User: An arginine projects from a helix at this site on a LysR family transcriptional regulator. How does the starting antibody Fv meet it?

Target: MTDTPQPSLKPILRIHFSGQDRLGRGKMELLEHIRETGSISAAGRAMDMSYRRAWLLISELNHMFREPAVESQRGGQKGGGAALTPFGEELLRRFRGMETTLRAAIADDLDWLEANRSTDDASAEKP

Starting Fv: VH: EVQLVESGGGLVQPGRSLRLSCTASGFTFSEADMDWVRQAPGKGLEWVAEIDSGGDKYHTEYAESVKGRFTISRDDSKSIVYLQMNSLRTEDTALYYCTRGEYQFIGGEPAMIMDVWGKGTTVTVSS VL: DIQMTQSPSSVSASVGDRVTITCRASQSIYDNLNWYQQKPGKAPKLLIYKASNLQSGVPSRFSGSGSGTDFTLTISSLQPEDFASYFCQQLLGLPLTFGGGTKVEME

Advisor: That is target Arg52, surrounded by heavy Glu50, Tyr103 and Met112 and light Leu94 and Leu96. Numbering runs sequentially along each chain, and binder residues are marked heavy or light. All structures here are models, and the binding effects are predicted from them, not measured.

User: What does heavy Glu50Arg do in the first round?

Advisor: Computed binding drops sharply, so the start remains the working design. This CDR-H2 glutamate forms a salt bridge with target Arg52. The variant cannot be placed reliably, but repulsion between two arginines is a plausible cause.

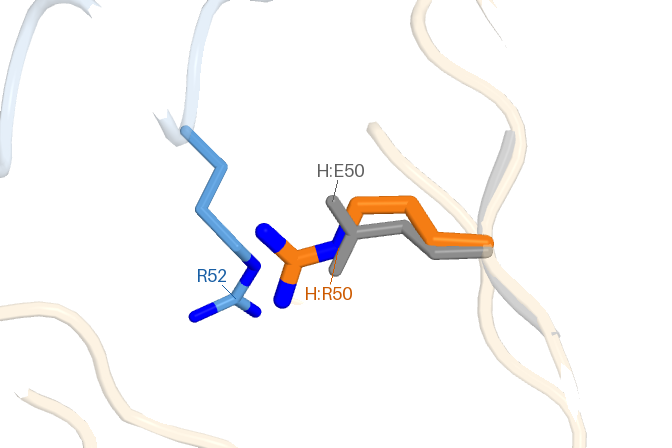
Heavy Glu50Arg overlaid on the earlier pose by target Arg52, with the old side chain gray, the new orange and the target blue. Only one of the repeated predictions is pictured each time, with dashes for its possible hydrogen bonds; the text follows the consensus of the predictions, so the two can differ.

User: And heavy Ala111Ile?

Advisor: It is predicted to strengthen binding and is kept. In CDR-H3, alanine only grazes target Trp55, whereas isoleucine hydrogen-bonds to it through the backbone, suggesting that the larger residue settles the loop differently. Heavy Tyr103 gains a hydrogen bond to target Arg52. Heavy Glu50 loses its salt bridge, which therefore seems dispensable.

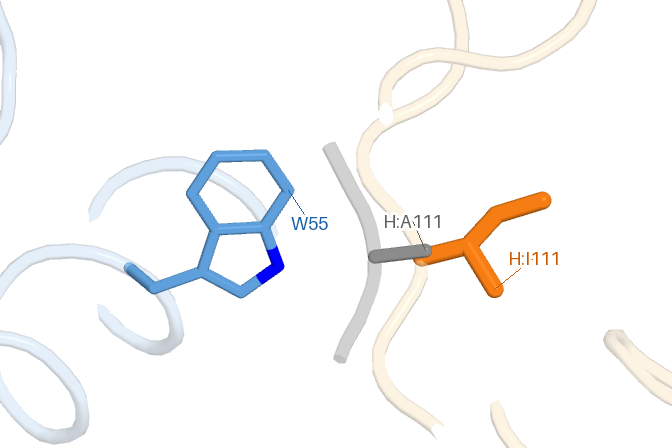
Heavy Ala111Ile beside target Trp55.

User: What about heavy Asp52Leu/light Lys50Ser?

Advisor: The pair is expected to hurt badly and is dropped. In the working design, heavy Asp52 hydrogen-bonds to the backbone of target Tyr51, and light Lys50 to target His63. Leucine's side chain cannot hydrogen-bond and serine may fall short, but the variant has no dependable pose, and neither mutation is isolated.

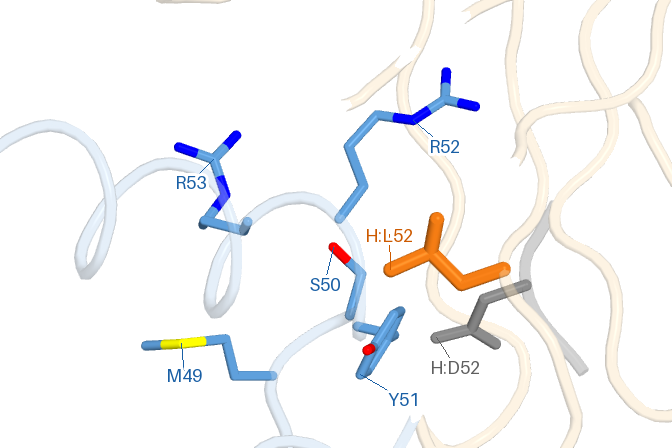
Heavy Asp52Leu overlaid on the earlier pose, with target Met49 through Arg53.

User: How does light Leu91Tyr fare?

Advisor: Computed binding goes up, and the mutation joins the working design. This CDR-L3 leucine brushes target Leu56; tyrosine also reaches Ser59, just as lightly. The benefit may be indirect: heavy Glu61 now rests against target Ser50, while heavy Pro110 gains contact with target Ile58 and a backbone hydrogen bond to Ser59.

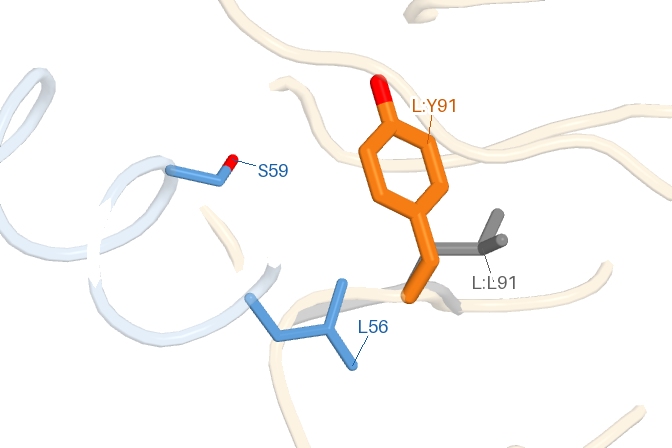
Light Leu91Tyr near target Leu56 and Ser59.

User: And heavy Asp35Tyr/light Asn32Phe?

Advisor: Together they are predicted to weaken binding greatly, so neither stays. Heavy Asp35 in CDR-H1 gives up a salt bridge with target Arg52 for a glancing contact. Light Asn32 in CDR-L1 trades hydrogen bonds to target Ser59 and His63 for packing. Either loss of polar pairing could be responsible.

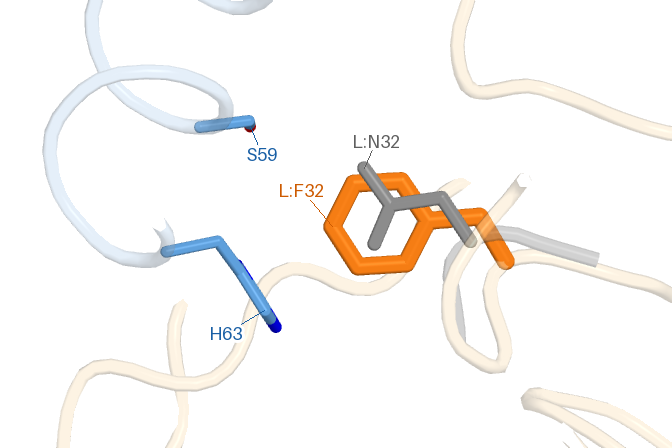
Light Asn32Phe with target Ser59 and His63.

User: What happens with heavy Asp52Gly/Ile111Val?

Advisor: Computed binding falls steeply, and the working design stands. No trustworthy pose emerges. Glycine removes the side chain that bonds to the target Tyr51 backbone and may loosen CDR-H2, while valine trims the residue whose backbone bonds to target Trp55. Their effects cannot be separated.

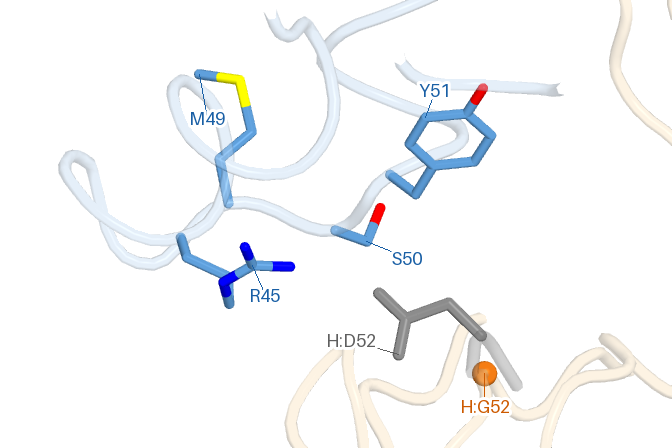
Heavy Asp52Gly overlaid on the earlier pose, with target Arg45, Met49, Ser50 and Tyr51.

User: And heavy Pro110Phe/light Gly93Ser?

Advisor: Predicted binding is about unchanged, and neither is adopted. Phenylalanine keeps proline's contacts with target Trp55, Ile58, Ser59 and Asn62 and adds Ile40. Serine, like glycine, hardly meets target Leu56. Hydrogen bonds form to target Ser72 but disappear at Trp55 and Ser59, so the changes may cancel.

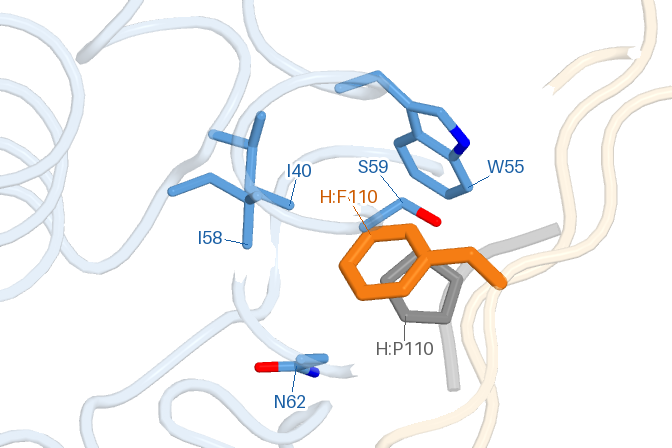
Heavy Pro110Phe among target Ile40, Trp55, Ile58, Ser59 and Asn62.

User: What about heavy Pro110His?

Advisor: Computed binding stays roughly level, so the working design keeps proline. Histidine lies along the same helix and hydrogen-bonds to target Asn62, but bonds to target Ser59 and Trp55 are lost, apparently an even trade.

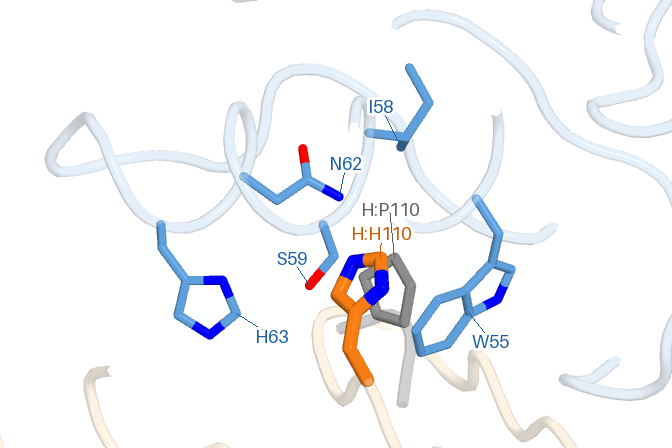
Heavy Pro110His with target Trp55, Ile58, Ser59, Asn62 and His63.

User: And heavy Tyr103Trp?

Advisor: It is expected to hurt severely and is discarded. This CDR-H3 tyrosine sits against target Tyr51, Arg52 and Trp55 and hydrogen-bonds to the arginine. Tryptophan keeps the packing and adds target Leu56, but loses that bond. Extra surface seems a poor substitute for a well-placed hydroxyl.

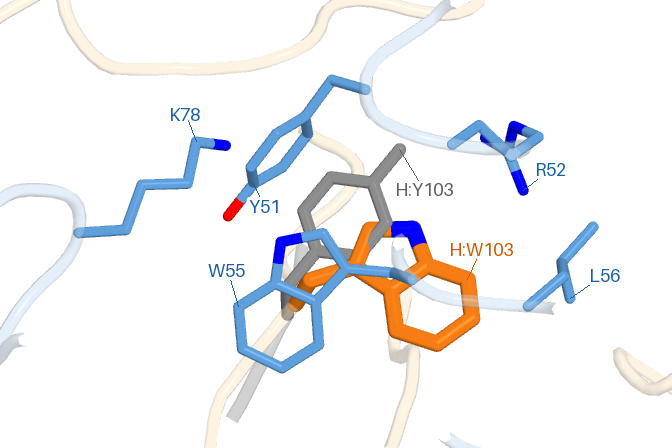
Heavy Tyr103Trp with target Tyr51, Arg52, Trp55, Leu56 and Lys78.

User: How does heavy Pro110His/light Leu92Tyr fare?

Advisor: This pair is predicted to strengthen binding, and both carry forward. Light Leu92 contacts target Glu60; tyrosine retains that, leans on target His63 and hydrogen-bonds to Asp21. Histidine again bonds to target Asn62, and the heavy Phe105 backbone gains bonds to target Ser72 and Gly76. Since histidine alone changes little, the gain probably comes from the tyrosine's reach and hydroxyl, or from the combination.

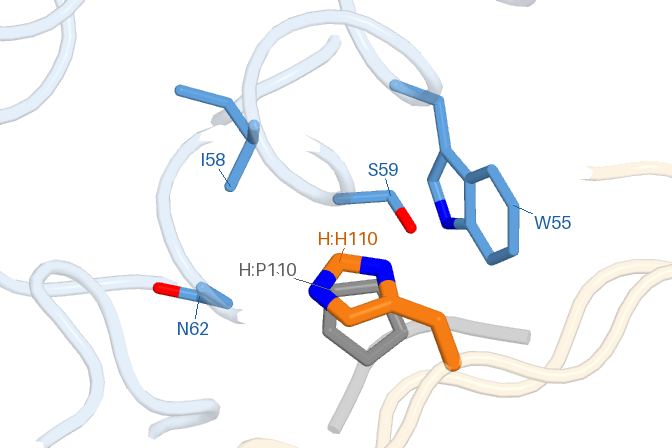
Heavy Pro110His against target Trp55, Ile58, Ser59 and Asn62.

User: What does heavy Asp52Glu do?

Advisor: Computed binding goes far down, so aspartate stays. Glutamate still bonds to the target Tyr51 backbone and adds that of Arg52. However, heavy Ser53 loses its hydrogen bond to target Lys78, and heavy Lys57 and His59 lose their polar links to target Asp48. The extra methylene probably displaces CDR-H2.

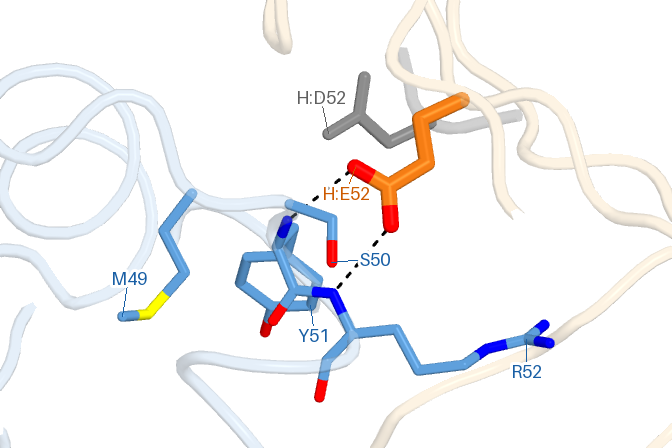
Heavy Asp52Glu beside target Met49 through Arg52.

User: And heavy Gln104Leu/His110Phe?

Advisor: They are expected to hurt and are left out. Glutamine skims target Trp55, Gly76 and Gln77, leucine only Trp55. Phenylalanine reaches target Ile40 but forfeits the bond to Asn62, and heavy Phe105 loses its backbone bond to target Ser72. Lost polar contacts may explain this round, though neither mutation can be singled out.

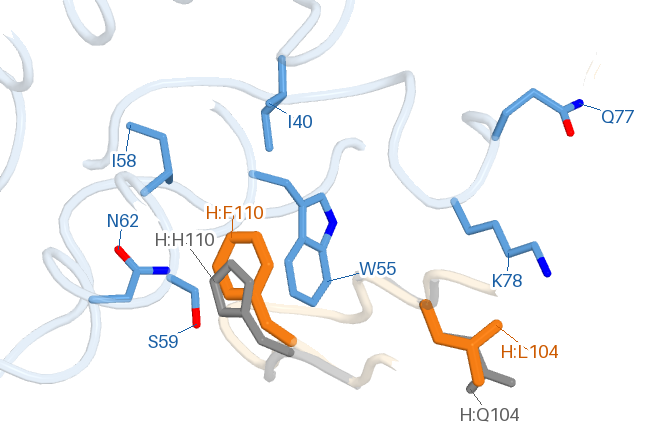
Heavy Gln104Leu/His110Phe with target residues including Ile40, Trp55, Asn62 and Gln77.

User: What about light Tyr30Asn?

Advisor: It is predicted to weaken binding, so tyrosine remains. Both residues touch target His63 from CDR-L1, but asparagine, presumably too short, loses the hydrogen bond to target Asp21. CDR-H3 also loses backbone bonds to target Ser72 and Gly76.

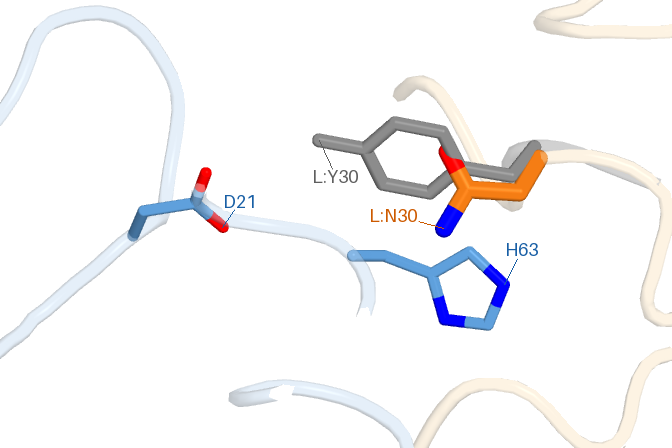
Light Tyr30Asn near target Asp21 and His63.

User: And heavy Tyr103Phe?

Advisor: Computed binding drops heavily, leaving the working design as it is. The ring still meets target Tyr51, Arg52 and Trp55, but the hydrogen bond to Arg52 vanishes, as do CDR-H3 backbone bonds to target Ser72 and Gly76. Alongside the tryptophan result, this points to the hydroxyl.

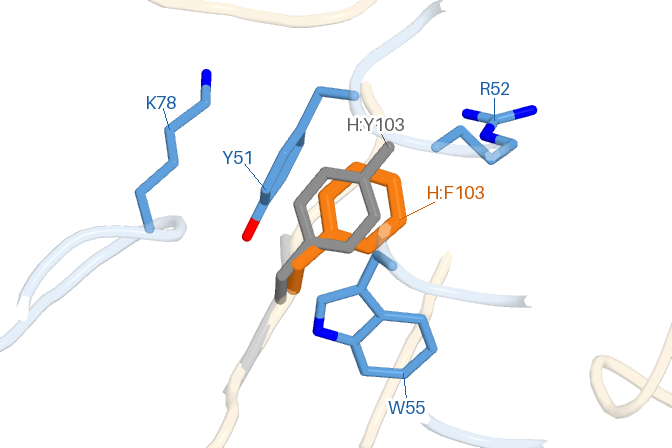
Heavy Tyr103Phe with target Tyr51, Arg52, Trp55 and Lys78.

User: Which design ranks highest, and what does this target want?

Advisor: The best carries heavy Pro110His/Ala111Ile and light Leu91Tyr/Leu92Tyr. It has a confidently modelled interface and is predicted to bind far better than the start.

Sequence: VH: EVQLVESGGGLVQPGRSLRLSCTASGFTFSEADMDWVRQAPGKGLEWVAEIDSGGDKYHTEYAESVKGRFTISRDDSKSIVYLQMNSLRTEDTALYYCTRGEYQFIGGEHIMIMDVWGKGTTVTVSS VL: DIQMTQSPSSVSASVGDRVTITCRASQSIYDNLNWYQQKPGKAPKLLIYKASNLQSGVPSRFSGSGSGTDFTLTISSLQPEDFASYFCQQYYGLPLTFGGGTKVEME

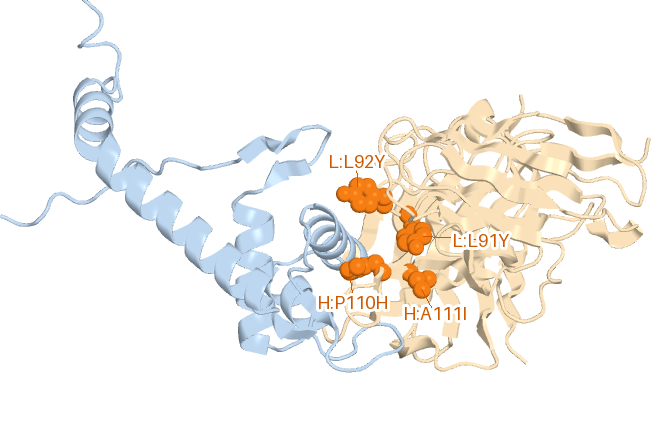
The final complex, target pale blue and binder pale orange, with side chains that differ from the start as orange spheres.

Around target Arg52, the predictions favor acidic heavy Asp35 and Glu50, plus both the ring and hydroxyl of heavy Tyr103. They favor the short heavy Asp52 at the target Tyr51 backbone, with heavy Lys57 and His59 holding target Asp48. Light Tyr30 and Tyr92 suit target Asp21 and His63 by combining hydrogen bonding with packing.

Heavy Ile111 and light Tyr91 appear to help indirectly, while heavy Phe105 covers target Ile40 and the strand around Ser72. Heavy position 110 is more tolerant, accepting proline or histidine.

The predictions argue against a positive charge at heavy 50, a longer acid at heavy 52, other aromatics at heavy 103, shortening light 30, and trading polar partners for hydrophobic bulk.